The target, UPF0102 protein CL827_04015 from Bacteroidota, poses a problem of mixed chemistry. At the site in question, strands, helices and loops bring hydrophobic side chains together with amides and charged groups. A binder has to cover the greasy parts while compensating any polar group that it strips of water.

The target sequence is: MKLNNSHLTLGNLGEQKAKEYLLNKGYQILEKNWKHQKYEIDIIAIDGVELVIIEVKTRRNVLISIEKTISYSQQKRIILAADAFIKLNNIDLEVRFDLILIERSLKSYKFTHCKEIFYPTID

The starting design is a 64-residue minibinder: MEVTDDGEIILDFGDRRLRASSRDVSPATIRIIRELYERARTNPGALQLLLSFFENQGIEVRED

This is the structural model for those sequences.
Amino acid sequence: MKLNNSHLTLGNLGEQKAKEYLLNKGYQILEKNWKHQKYEIDIIAIDGVELVIIEVKTRRNVLISIEKTISYSQQKRIILAADAFIKLNNIDLEVRFDLILIERSLKSYKFTHCKEIFYPTID
Amino acid sequence: MEVTDDGEIILDFGDRRLRASSRDVSPATIRIIRELYERARTNPGALQLLLSFFENQGIEVRED
């Protein structure tokens, strides 16, 4: 499949780089840029026995702590989207929520993969 | 689903058959293909997920 060059924005390039990073680490990628109704998930993968929902953030100069990178409202949206994906596809794997932070400097990219950046909240 | 001695993964859906190479595919990935195939056999909507998986893993697929 040939991708149009207009799809290679900073965000799209970051998501493609995150996919490549995950494949190199042995993850199996189920979906990239999954959209269903109002739900969006950047990357959905399997890491052994877990379903991994991955948010990708690309920043030029990050001064904000990693814990603040995904807001509470974003966490809630991601959790709802993951639930929708699981129900739609009848998935019976344990679920993990990860962040891949990509920091672009003048000459390089720095990848930070935060496993289990948050947990689903109960009550 | 059949994984042949000559390195093919054969996915039979009755009226169609898909073939993928198993040569550069890990046993963990084959297990996931098997699970997705079983769902797709009884749920035609699940076929889209299997095809997306092949594409995202870089596994070329052909149909007989």

All structures and outcomes here are computed, and none has been measured. The starting design has no reliably predicted position on the target. Each mutant is made from the parent sequence, meaning the best design so far.

## Mutant 1: R31S and N56L

With R31S in the binder's first helix and N56L in its second, predicted binding deteriorates. The changes remove a positive charge and an amide, but neither parent nor mutant docks convincingly, so no contacts explain the result. Both changes are dropped.

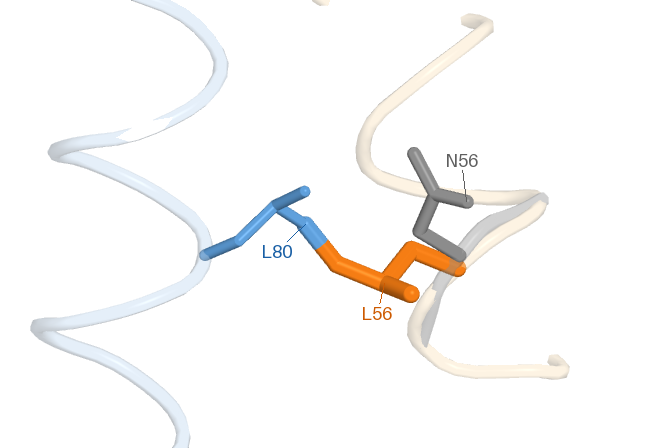
N56L near target Leu80, with the old binder laid onto the new pose, the old side chain gray, the new one orange and the target blue. Only one of the repeated predictions is pictured each time, with dashes for its possible hydrogen bonds; some don't hold up in repeat predictions, and the text doesn't count them.

## Mutant 2: F53L

What F53L does to predicted binding is improve it greatly. The binder now has a defined position, with its Leu53, in the second helix, grazing target strand residues Gln28, Ile29 and Leu30. So light a contact suggests that the gain comes from removing an obstacle: the phenyl ring may have kept the helix from settling against the strand. F53L enters the parent sequence.

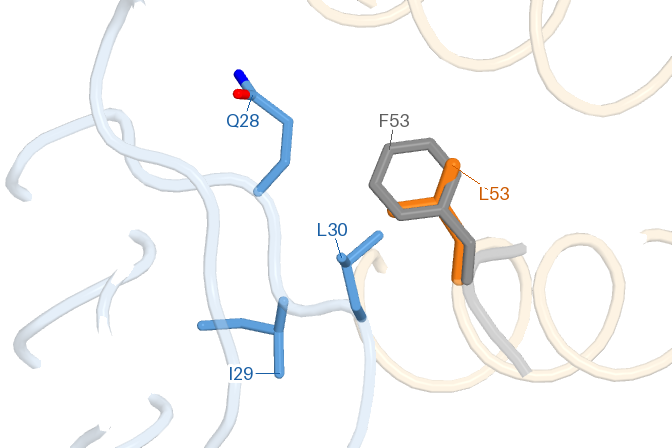
F53L beside target Gln28, Ile29 and Leu30.

## Mutant 3: I32M and Q57F

The mutant carrying I32M and Q57F is predicted to bind far worse. In the parent, Ile32 of the first helix rests on target Gln28 and Ile46, while Gln57 of the second lies against target Gln28 and hydrogen-bonds to the backbone of target Ile29. The mutant has no dependable placement. A phenylalanine side chain cannot make that bond, and methionine is more flexible than isoleucine, so either change could be responsible. Neither is kept.

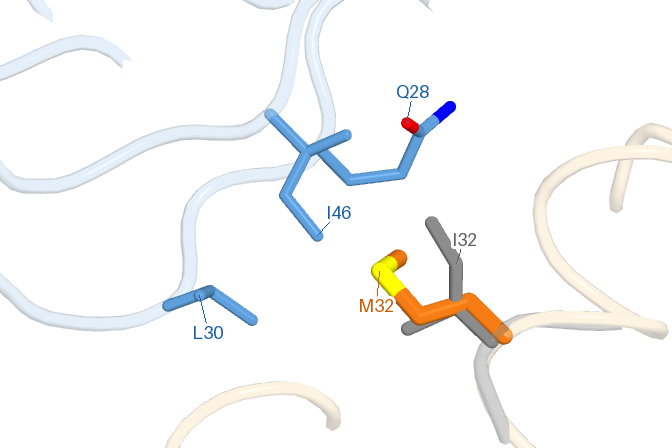
I32M laid onto the parent's pose, with target Gln28, Leu30 and Ile46.

## Mutant 4: S52R

S52R seems to diminish the modelled affinity sharply. Binder Ser52, in the second helix, hydrogen-bonds to target Glu31 and to the backbone of target Leu30. Arginine lies along Glu31 and forms a salt bridge with it, and binder Leu53 gains packing against target Gln28, but the backbone bond disappears. Pairing charges through a long, mobile side chain is apparently a poor substitute for a small hydroxyl close to the strand. Serine stays.

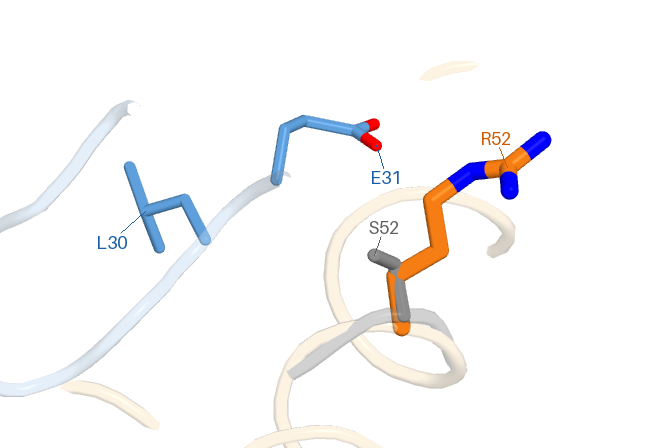
S52R with target Leu30 and Glu31.

## Mutant 5: Q57N

Following Q57N, the computed complex is much less stable. Asparagine keeps the bond to the target Ile29 backbone and touches both Gln28 and Ile29, but the binder shifts. Its Ile32 moves from target Gln28 to Leu30, and the backbones of its Asp24 and Ser26 bond to target Gln28. Meanwhile binder Arg39 and Ser52 lose their bonds to the target backbone at Asn90 and Leu30, respectively. An amide one methylene shorter probably holds its partner only by pulling the rest out of register. Glutamine stays.

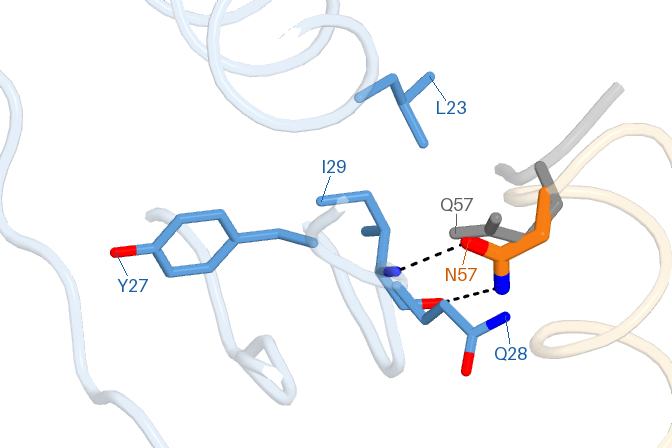
Q57N among target Leu23, Tyr27, Gln28 and Ile29.

## Mutant 6: A20I and G45H

With A20I and G45H, predicted binding improves. Binder position 20, in the third strand, makes no lasting target contact before or after. In the second helix, Gly45 only brushes target Asn89, whereas His45 lies against target Leu88. Elsewhere, binder Asn43 gains a hydrogen bond to the target Leu88 backbone, binder Asn56 gains one to target Lys19, and binder Leu53 settles onto target Leu30.

The histidine ring offers packing surface that glycine lacks, but isoleucine could help through the binder's fold, and their effects cannot be separated. Both are carried forward.

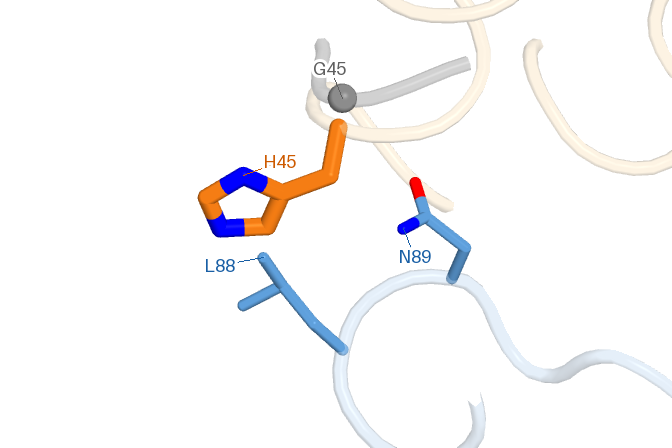
G45H next to target Leu88 and Asn89.

## Mutant 7: R39S

The effect of R39S is to reduce predicted binding. Binder Arg39 reaches from the first helix to the backbone of target loop residue Asn90, while serine bonds to the backbone of target Asn89 instead. A hydrogen bond survives, but the long, charged donor presumably suits this loop better. The parent keeps arginine.

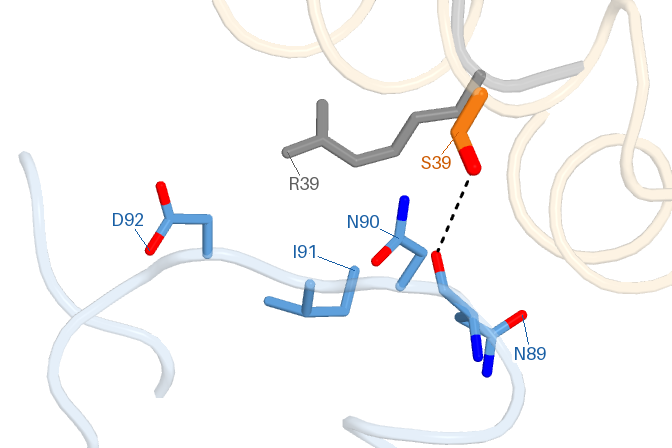
R39S with target Asn89, Asn90, Ile91 and Asp92.

## Mutant 8: E35F

The E35F mutant is expected to bind better. Glu35, in the binder's first helix, has no persistent partner on the target, whereas phenylalanine covers target Ile91 and Leu93. New hydrogen bonds also join the binder Ala46 backbone to target Asn89, and binder Asn56 to the target Leu30 backbone. The likely benefit is burial of a hydrophobic patch on the loop, for which a carboxylate is ill suited. E35F joins the parent sequence.

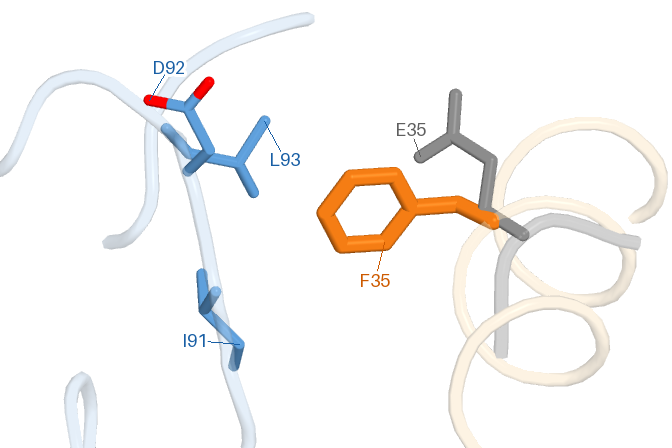
E35F beside target Ile91, Asp92 and Leu93.

## Mutant 9: A46E

A46E appears to cut the computed affinity severely. Binder Ala46, in the second helix, bonds to target Asn89 through its backbone. With glutamate, the binder docks differently and this position has no stable target contact. Such a close backbone approach may leave little room for a larger, charged side chain. Alanine is retained.

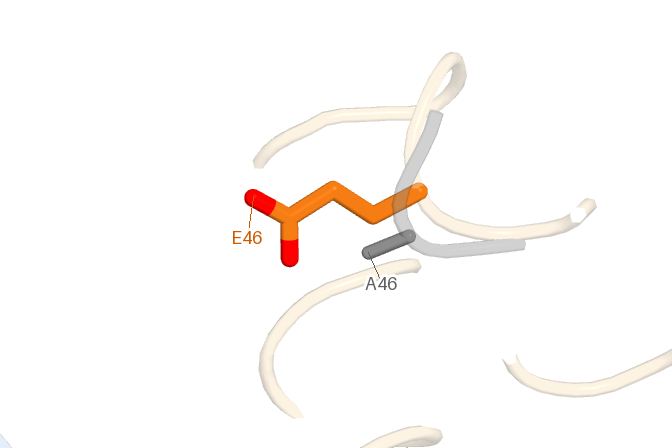
A46E with the old binder laid onto the new pose and no target residue near enough to draw.

## Mutant 10: R39K and A46L

After R39K and A46L, the modelled complex is far less stable. Binder Lys39 only skims target Asn90 and Asp92, without arginine's bond to the backbone. Binder Leu46 presses against target Asn89 but loses the hydrogen bond to it, and binder Phe35 lets go of target Ile91. Extra bulk at 46 and a shorter donor at 39 could each loosen the hold on the loop. Both changes are discarded.

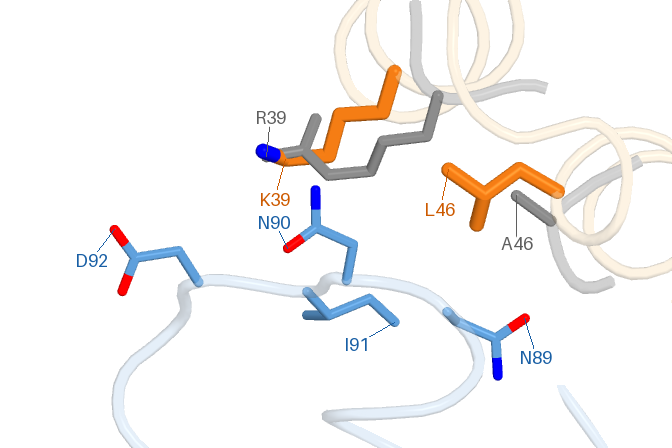
R39K and A46L with target Asn89, Asn90, Ile91 and Asp92.

## Mutant 11: F35V and Q57N

For the mutant with F35V and Q57N, predicted binding deteriorates. Valine, presumably too short, loses the ring's contacts with target Ile91 and Leu93. Binder Asn57 again keeps its bond to the target Ile29 backbone, but target Gln28 loses its hydrogen bond to binder Thr29 and its packing with binder Ile32. Binder Asn56 also loses its bond to target Lys19. Earlier mutants make both changes suspect, and neither is kept.

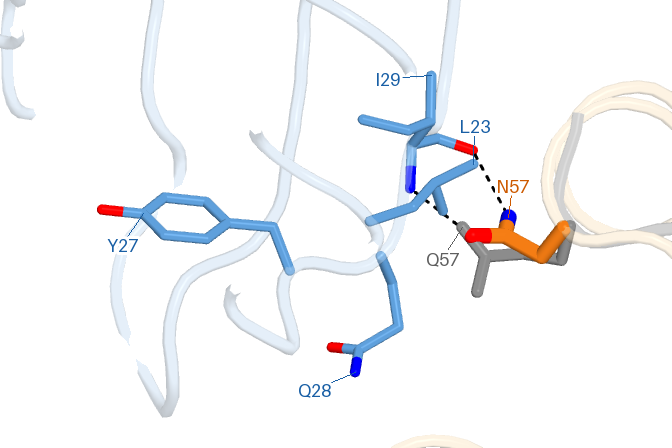
Q57N in the double mutant, with target Leu23, Tyr27, Gln28 and Ile29.

## Mutant 12: I32R

What I32R does to predicted binding is reduce it drastically. Isoleucine sits against target Gln28 and Ile46, and with arginine the binder can no longer be placed reliably. A long, charged side chain probably cannot fit this spot and stay solvated. Isoleucine remains.

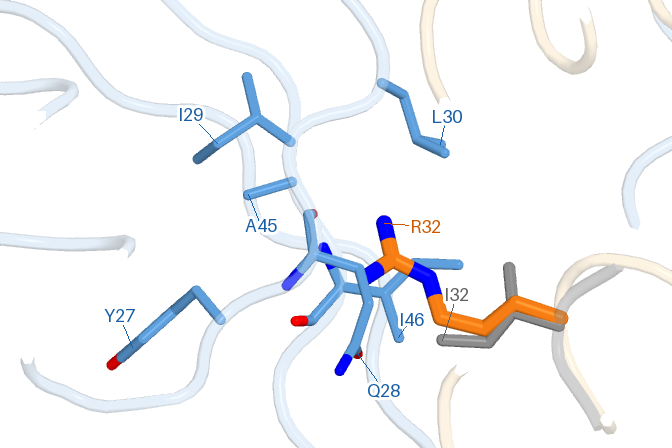
I32R laid onto the parent's pose, near target Gln28, Leu30 and Ile46.

## Mutant 13: L49F and L53K

The mutant with L49F and L53K is computed to bind far worse. Binder Leu49, in the second helix, spans target Leu30 and Glu31 on the strand and Phe85 and Asn89 on a helix, while binder Leu53 also covers target Leu30. The mutant has no credible docking position. The ring may overcrowd position 49, or lysine may bring charge against a nonpolar surface, or both. The parent keeps its leucines.

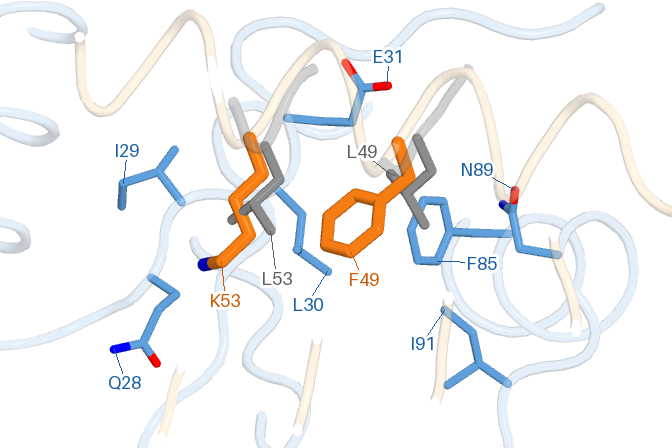
L49F and L53K laid onto the parent's pose, near target Leu30, Glu31, Phe85 and Asn89.

## Mutant 14: A46Q and Q57T

A46Q and Q57T together seem to diminish the predicted affinity greatly. The parent bonds to target Asn89 through its Ala46 backbone and to the target Ile29 backbone through its Gln57, but the mutant's position is too uncertain to assign contacts. Too much bulk at 46 and too little reach at 57 would both fit earlier results, though this pair cannot distinguish them. Neither is adopted.

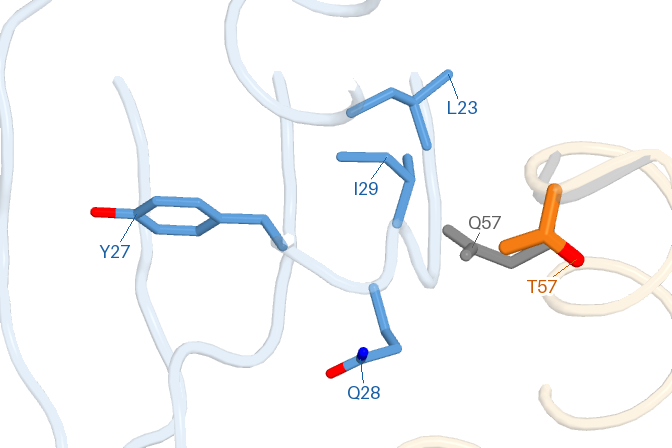
Q57T laid onto the parent's pose, with target Leu23, Tyr27, Gln28 and Ile29.

## Mutant 15: L49M

Following L49M, the predicted complex is less stable. Methionine still touches target Leu30, Phe85 and Asn89, but trades Glu31 for Ile91. Binder Phe35 loses that same Ile91, and binder Asn56 loses its bond to the target Leu30 backbone, although binder Leu53 gains contact with target Gln28. Shape seems to matter as well as hydrophobicity, with the unbranched chain perhaps intruding on the ring's space. Leucine stays.

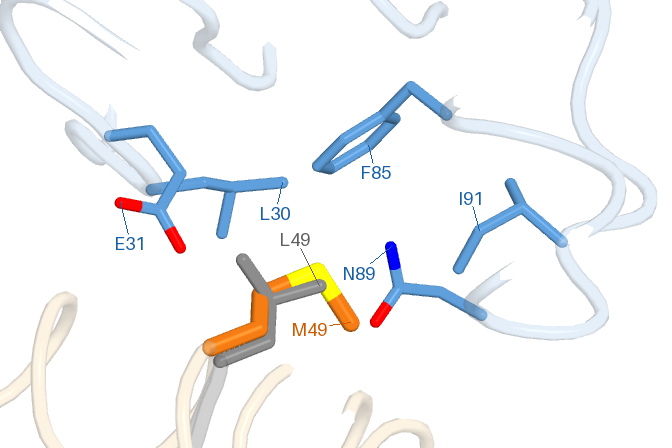
L49M among target Leu30, Glu31, Phe85, Asn89 and Ile91.

## Mutant 16: I32V

Introducing I32V leaves the predicted affinity about the same. Valine meets target Gln28 and Ile46 just as isoleucine does, suggesting that a compact, beta-branched hydrophobe suffices and the extra carbon adds little. The parent sequence is unchanged.

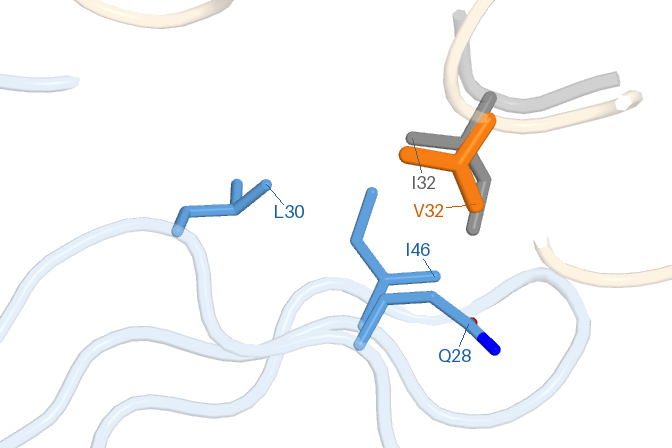
I32V with target Gln28, Leu30 and Ile46.

## The resulting design

The best design carries A20I, E35F, G45H and F53L. It is predicted to bind far better than the start, with a confidently modelled interface.

Its sequence is: MEVTDDGEIILDFGDRRLRISSRDVSPATIRIIRFLYERARTNPHALQLLLSLFENQGIEVRED

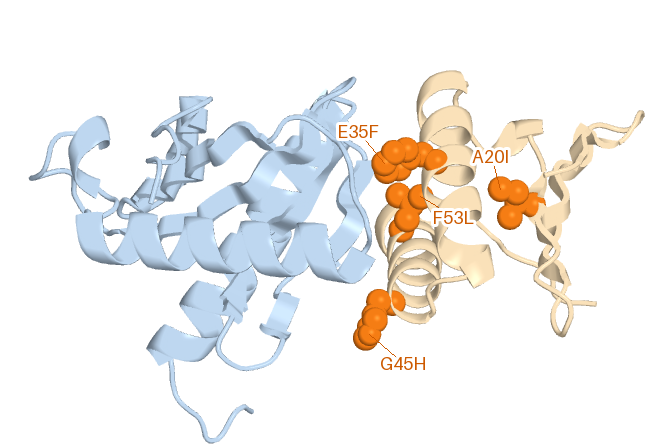
The final complex, with the target pale blue, the binder pale orange and the side chains changed by A20I, E35F, G45H and F53L as orange spheres.

## What this target wants

The predictions favor nonpolar side chains of closely matched size. Binder Leu49 bridges the target's strand and helix, Leu53 covers target Leu30, and isoleucine or valine at 32 meets target Gln28 and Ile46. A large hydrophobe at 35, here phenylalanine, reaches target Ile91 and Leu93.

Around these, they favor polar groups of suitable length to reach the target backbone: binder Ser52 to target Leu30, Gln57 to target Ile29, and Arg39 to target Asn90. A small residue at binder position 46 appears to let its own backbone approach target Asn89. Binder Thr29, Asn43 and Asn56 add hydrogen bonds, and His45 adds packing, although none is tested alone.

The changes to avoid, on these predictions, are added bulk at binder positions 46, 52 and 53, a long charged residue at 32, shorter side chains at 39 and 57, and a reshaped hydrophobe at 49. Even a new salt bridge or a conservative substitution can be costly when hydrogen bonds to the target backbone are lost along the way.